A binder for this site has to cover a mixed surface, where hydrophobic side chains on strands and helices lie among aspartates and lysines. Burying the greasy groups is generally favorable, but each polar group taken out of water needs a new partner in return. The target is a putative quinol monooxygenase from Paenibacillaceae, possibly a single domain of it, and the binder is a helical miniprotein of 90 residues.

Target sequence: MIIIHADLNVLPDKKEAFLEAVKPLIRASQAEKGCIRYTLMHEVGEEKLIYTFVEEWEDQAALDFHNATDHFITFDKLVPSLTSGKTMKVLTTTDTK

Starting binder: SRAELERRFRRLAAEAIRRLAERGGEEVDYFEARRVFEEVGLESFPDEKYRDFAVFLADPYVLMKLRGLSDEEALEGLERAARVLLEAHQ

Predicted structure:
């Protein structure tokens, strides 16, 4: 299992556009065969526009497929216009149960 | 042909990895990697679609490096990622 936390620093005037763009991405990603979890999170009470994708993928093949989907590519094209930064953390585990 | 495109994407990935290594070691900054892949993509492909695909390889590259893969292992992984991209968008 591959676990990804992707932190996105959303531009102050792009919050609405970012949240609208994320909805179809999340819905379509959750429908992928190899997707265990795909959610967008924000810390309660945090005023900075830092949003975190929490992703869990069965294996590398599932992640490779996700990266090639239209819904990912469409969203990824918007990232430079909606955000000022993206940082990722990745963990690999053998626990898939 | 698809085989030719796969070879061109492998050459693109190798050049991008080389440029990122020259910038002072392992690069894990997504936006920096994205800029390098975009630069090499502009040099490698006349077709906008394939230049866009080059840019999208930055994400799997950063993830592979964060997992501790060597540049050689990352190159092999990017070749596989490019193959999946080409198959999905024929």
């Amino acid at each position: 299992m591959i676990i990804i936390h992707a932190d996105l620093n959303v531009l102050p005037d792009k919050k609405e556009a970012f949240l609208e763009a994320v909805k179809p991405l999340i819905r379509a990603s959750q429908a992928e065969k190899g997707c265990i979890r795909y959610t967008l999170m924000h810390e309660v009470g945090e005023e900075k526009l830092i949003y975190t994708f929490v992703e869990e993928w069965e294996d590398q093949a599932a992640l490779d497929f996700h990266n090639a989907t239209d819904h990912f590519i469409t969203f990824d094209k918007l990232v430079p216009s909606l955000t000022s930064g993206k940082t990722m953390k990745v963990l690999t585990t053998t626990d898939t149960k | 042909s698809r085989a030719e495109l796969e070879r061109r994407f492998r050459r693109l990935a190798a050049e991008a990895i080389r440029r990122l290594a020259e910038r002072g070691g392992e690069e894990v900054d997504y936006f920096e990697a994205r800029r390098v892949f975009e630069e090499v993509g502009l040099e490698s492909f006349p077709d906008e679609k394939y230049r866009d695909f080059a840019v999208f390889l930055a994400d799997p590259y950063v993830l592979m490096k964060l997992r501790g893969l060597s540049d050689e292992e990352a190159l092999e992984g990017l070749e596989r990622a490019a193959r999946v991209l080409l198959e999905a968008h024929q």

All structures and binding effects here come from computation, not experiment. Each round makes one substitution in the parent, meaning the best design so far, and only an improvement is carried forward. At the start, the binder meets the target through helices 2, 3 and 4.

Round 1 tries L66F in binder helix 3, where the leucine lies against target strand residues M88 and V90. Put simply, L66F is predicted to make the binder stick far less tightly. The variant cannot be placed reliably on the target, so we can only infer that a rigid ring fits poorly in the leucine's space.

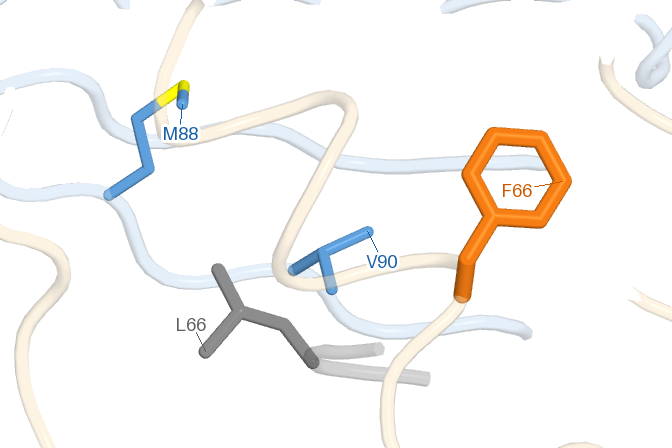
L66F laid onto the parent's pose, with the old side chain gray, the new one orange and target residues M88 and V90 blue. Here and below, any dashes link polar atoms that lie close in one sampled model; the text counts only contacts that most of the models share.

Round 2 tests R67M, next door on helix 3. The arginine hydrogen-bonds to target Q60 and rests against target V90. In the R67M variant, the modelled interaction is greatly weakened, and no dependable bound arrangement emerges. Methionine keeps a long, flexible chain but cannot donate a hydrogen bond, which may be the problem.

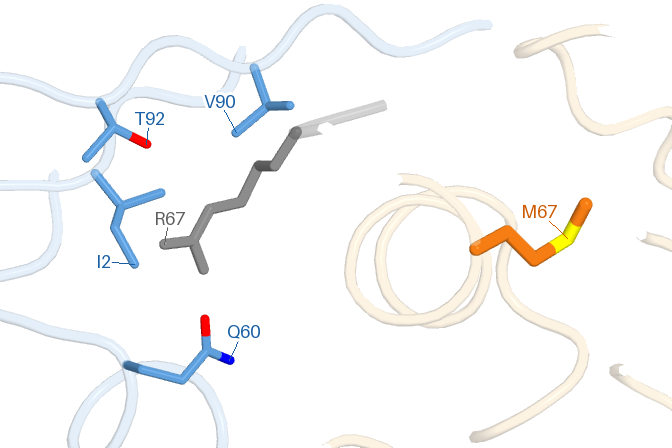
R67M laid onto the parent's pose, near target Q60, V90 and T92.

Round 3 makes P60Q at a helix 3 proline that only grazes target N67. After P60Q, the predicted affinity is far lower. The binding geometry becomes uncertain, and so slight an original contact does not explain the loss.

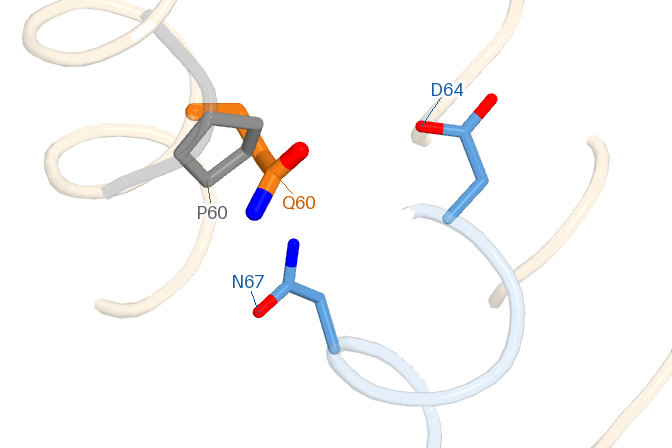
P60Q beside target D64 and N67.

Round 4 introduces D52E in helix 3, where the aspartate lies against target K77 and forms a salt bridge with it. Computed against the parent, D52E is negative for binding. The glutamate holds no lasting contact with the target. Since the charge is unchanged, the extra methylene probably puts the carboxylate out of position.

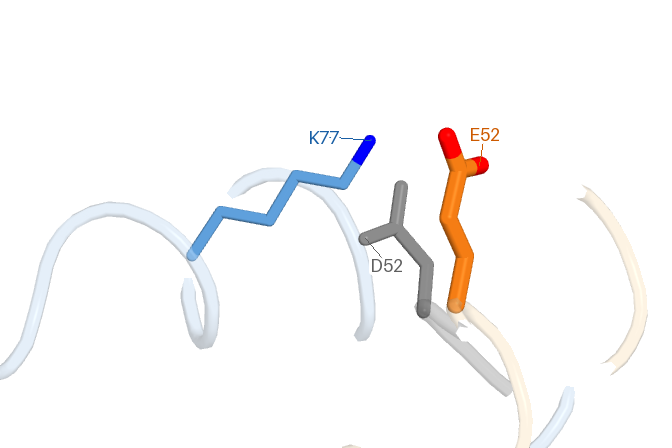
D52E beside target K77.

Round 5 tries R67Y, again replacing the arginine that reaches target Q60 and V90. Put simply, R67Y is expected to loosen the binder's hold greatly. No trustworthy complex results. Tyrosine can donate a hydrogen bond, but its bulky ring may be unable to bring the hydroxyl to a partner.

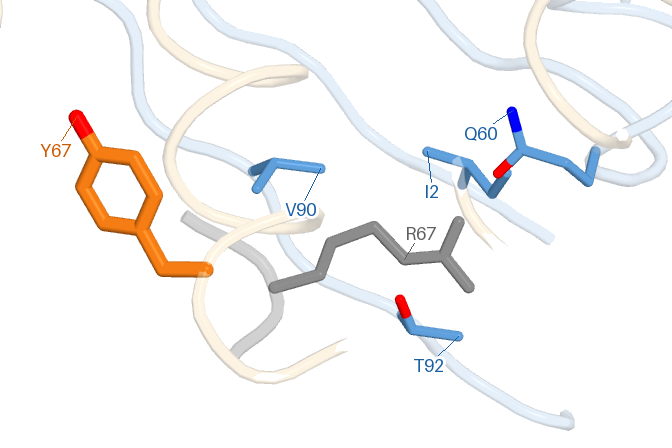
R67Y laid onto the parent's pose, near target Q60, V90 and T92.

Round 6 makes R67Q at the same arginine, with its hydrogen bond to target Q60 and its contact with target V90. In the R67Q variant, the predicted interaction is strengthened. Glutamine stays against target V90 and now hydrogen-bonds to T92 on the target's strand. A slim, flexible chain with a neutral polar tip seems to suit this spot. The variant becomes the parent.

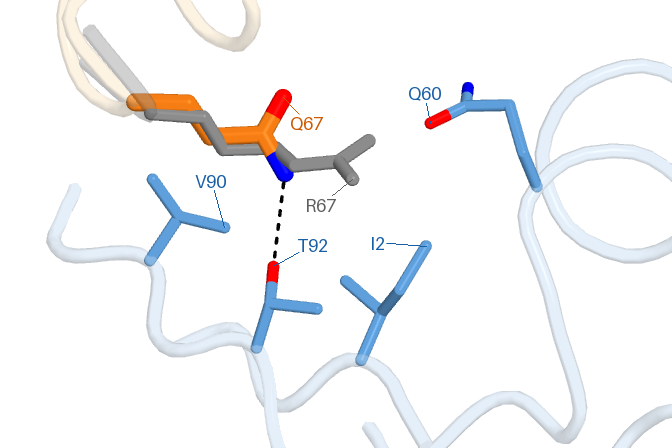
R67Q among target I2, Q60, V90 and T92.

Round 7 tests D52S, replacing the aspartate that pairs with target K77. After D52S, the computed affinity is much lower. Serine hardly reaches the lysine, and binder Q67 loses its bond to target T92, although binder F56 gains contact with target D76. Taken with D52E, this suggests that the position needs both the negative charge and aspartate's length.

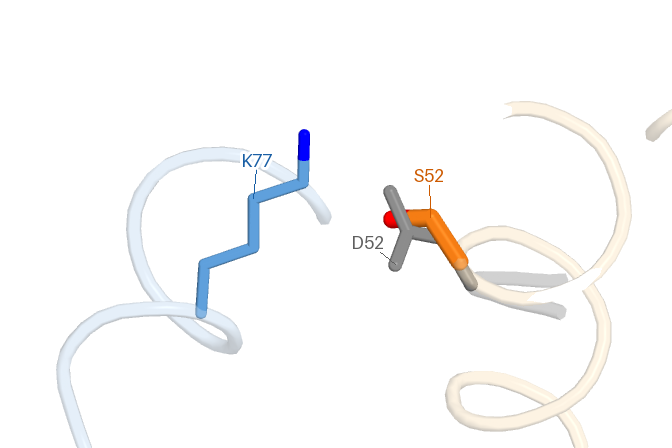
D52S beside target K77.

Round 8 moves to helix 4 with L85M, where the leucine sits against target A68. Relative to the parent, the computed effect of L85M on binding is negative. Methionine only skims target N67 and A68. The branched leucine probably covers the small alanine more snugly than a floppy, unbranched chain does.

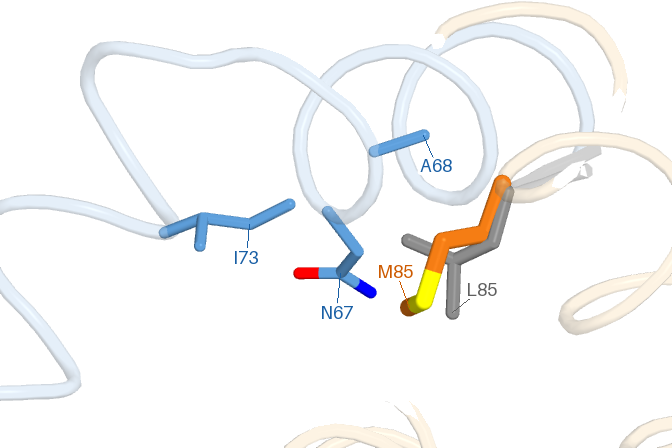
L85M near target N67, A68 and I73.

Round 9 tries L63W in helix 3, at a leucine nestled against target strand residues I4 and M88. Put simply, L63W is predicted to make the binder stick much less tightly. Its position on the target is no longer well defined, plausibly because the double ring of tryptophan needs more room than the interface offers.

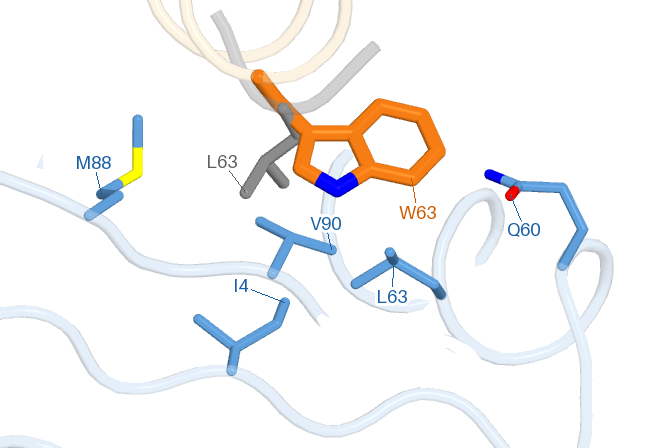
Binder L63W among target I4, L63, M88 and V90.

Round 10 makes Y30F in helix 2. The tyrosine hydrogen-bonds to target D76 and lies along target K86. In the Y30F variant, the modelled interaction is sharply weakened. The ring still meets the lysine, but without the hydroxyl the bond to the aspartate is gone. Elsewhere, binder L63 and L66 gain hydrophobic contacts, while binder Q67 loses its bond to target T92 and binder V84 leaves target D64. The hydroxyl may therefore help seat the whole binder.

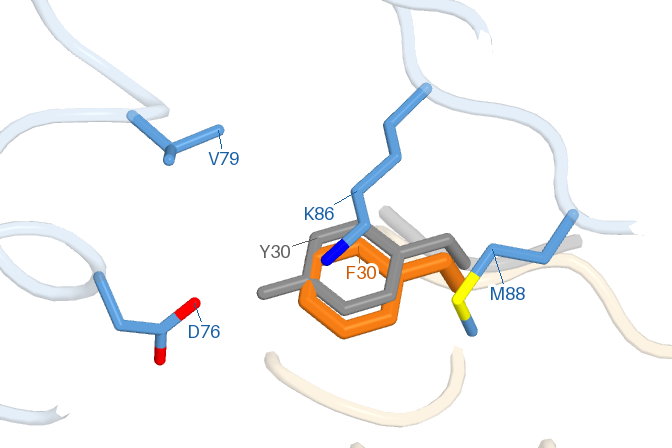
Y30F near target D76, V79, K86 and M88.

Round 11 tests Q67E, at the glutamine that touches target V90 and hydrogen-bonds to target T92. After Q67E, the predicted affinity is far lower. Glutamate keeps both contacts, so they do not explain the result. One possibility is the cost of partly burying a carboxylate with no positive partner.

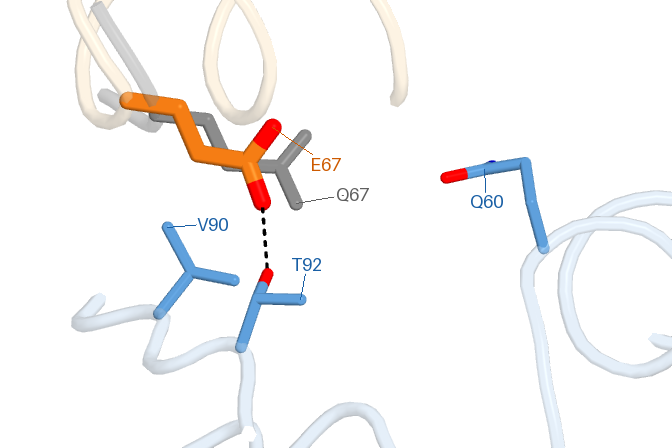
Q67E near target Q60, V90 and T92.

Round 12 introduces M64F at a helix 3 methionine with no consistent contact to the target. Computed against the parent, M64F is positive for binding. The ring just brushes target Q60 and D64, too lightly to account clearly for the gain. It may fill space at the rim or steady the binder's own fold. M64F joins R67Q in the parent.

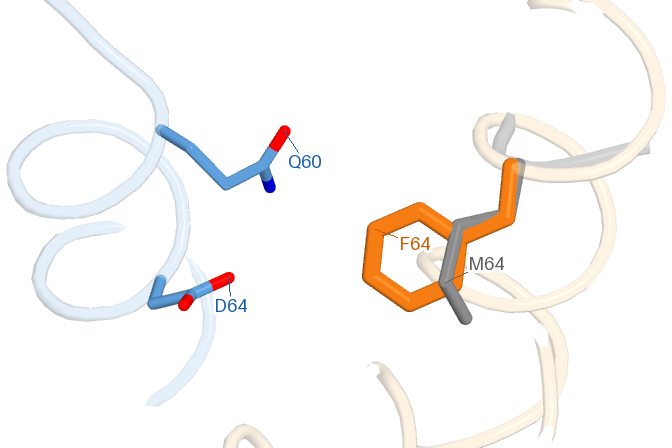
M64F beside target Q60 and D64.

Round 13 makes L63F, replacing the binder leucine that contacts target I4 and M88. Put simply, L63F is expected to make the binder cling far less tightly. Phenylalanine keeps both neighbors and also reaches the target's own L63. Binder H89 gains a hydrogen bond to target D70, but binder V84 loses target D64. As with tryptophan, the ring may be too large, shifting the binder even as it adds contacts.

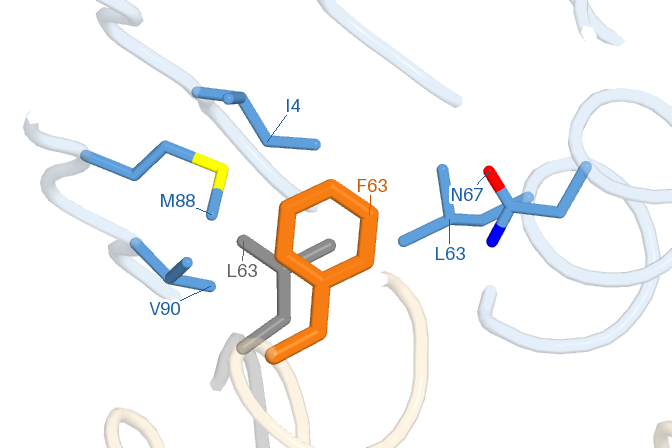
Binder L63F among target I4, L63, M88 and V90.

Round 14 tries F56A in helix 3, where the ring leans on target helix residues I73 and K77. In the F56A variant, the predicted interaction is strengthened. Alanine makes only glancing contact with target F72, I73 and D76, but binder F53 now meets target I73 and binder D52 settles against target K77. Binder R34 gives up its salt bridge to target D76, and binder H89 its contact with target I73. Removing bulk perhaps lets helix 3 sit more comfortably. The parent now carries F56A as well.

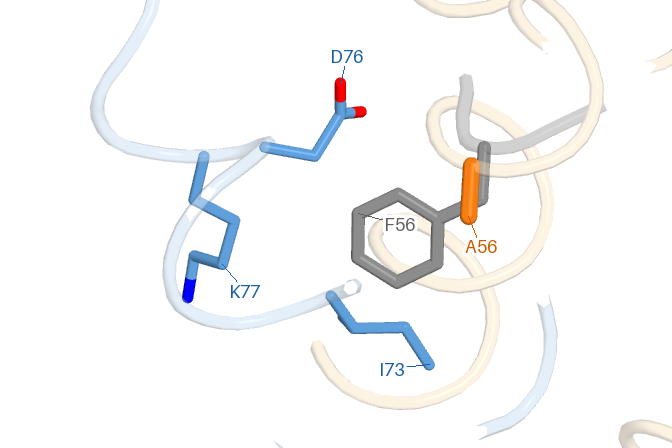
F56A near target I73, D76 and K77.

Round 15 tests P60F, at the proline that lightly touches target N67. After P60F, the computed affinity is about the same. The ring lies against target D64 and N67, and binder A56, L63 and L66 gain contacts. In exchange, binder F53, D59 and Q67 lose their respective links to target I73, M88 and T92. These changes may cancel, though they do not explain why glutamine fares so much worse in an earlier parent. Proline stays.

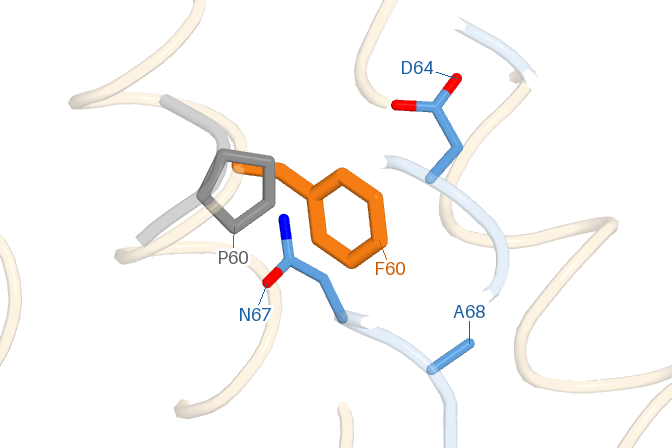
P60F near target D64, N67 and A68.

Round 16 introduces L63H, where the binder leucine now touches target I4, M88 and V90. Compared with the parent, the computed outcome of L63H is roughly flat for binding. Histidine keeps those neighbors and adds target L63, while binder Y30 reaches target M88 and binder L66 reaches target V90. Its ring is smaller than those of phenylalanine and tryptophan, which fits a size limit, although the parent has also changed since those rounds. Leucine is retained.

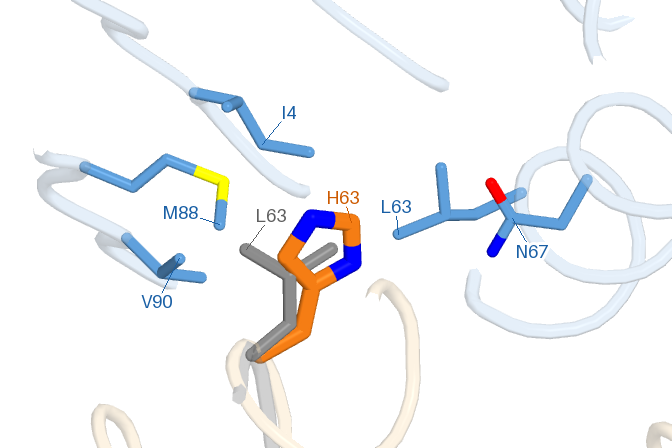
Binder L63H among target I4, L63, M88 and V90.

Round 17 makes V84F in helix 4, where the valine rests on target D64. Put simply, V84F is predicted to make the binder stick less tightly. Phenylalanine meets the same aspartate and finds no new partner, while binder Q67 loses its hydrogen bond to target T92. The added bulk may tilt the binder.

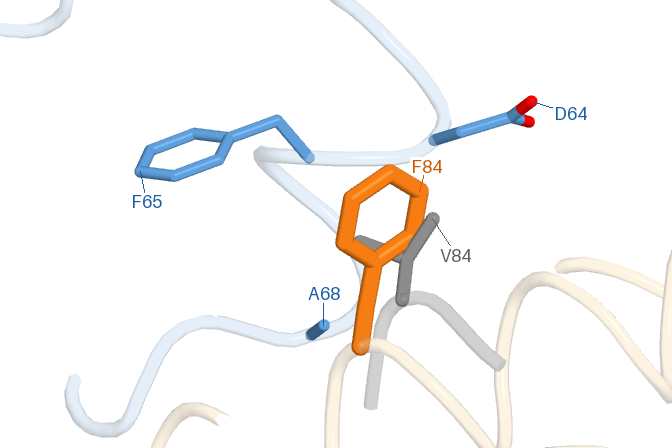
V84F near target D64, F65 and A68.

Round 18 tries R34E in helix 2. The arginine hydrogen-bonds to the backbone of target D76 and lies against target P80. In the R34E variant, the modelled interaction is weakened. Only a faint contact with the proline remains. Glutamate cannot donate the hydrogen bond, and the target's aspartate probably repels it.

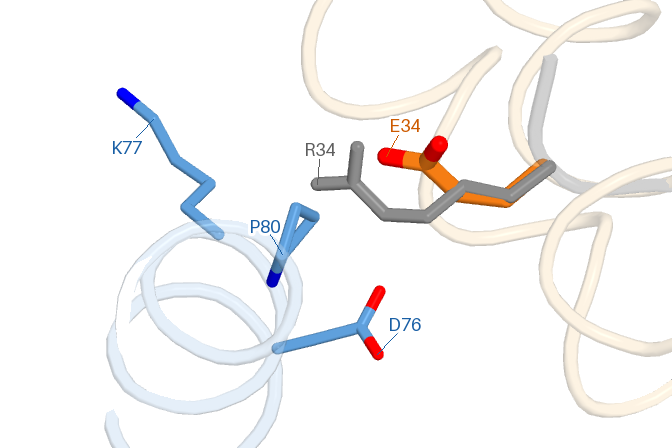
R34E near target D76, K77 and P80.

The best design overall is the one from round 14, carrying F56A, M64F and R67Q. It is predicted to bind far better than the starting design, and its interface is modelled with confidence.

Final binder: SRAELERRFRRLAAEAIRRLAERGGEEVDYFEARRVFEEVGLESFPDEKYRDFAVALADPYVLFKLQGLSDEEALEGLERAARVLLEAHQ

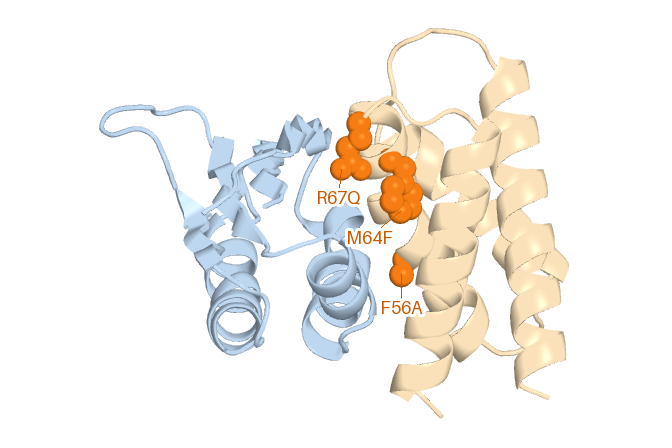
The whole final complex, with the target pale blue, the binder pale orange and the side chains changed by F56A, M64F and R67Q as orange spheres.

What does this target want from a binder? Over the target's strand residues I4, M88 and V90, the predictions favor hydrophobic side chains of moderate size, with leucine at binder positions 63 and 66. Histidine is tolerated at 63, but phenylalanine at either position, or tryptophan at 63, is strongly disfavored. At binder position 67 they favor glutamine, whose neutral amide reaches target T92. Arginine comes second, with methionine, tyrosine and glutamate far behind.

Around target D76 and K77, the predictions favor precisely placed polar partners: the hydroxyl of binder Y30, the hydrogen-bond donor of binder R34 and the short carboxylate of binder D52. Even conservative substitutions at 30 and 52 are best avoided. On binder helix 4, valine at 84 and leucine at 85 are preferred to the bulkier or more flexible alternatives tried. The value of a ring depends on where it sits, since the predictions favor alanine over phenylalanine at binder position 56, facing a target helix, but phenylalanine over methionine at position 64, on the edge of the interface.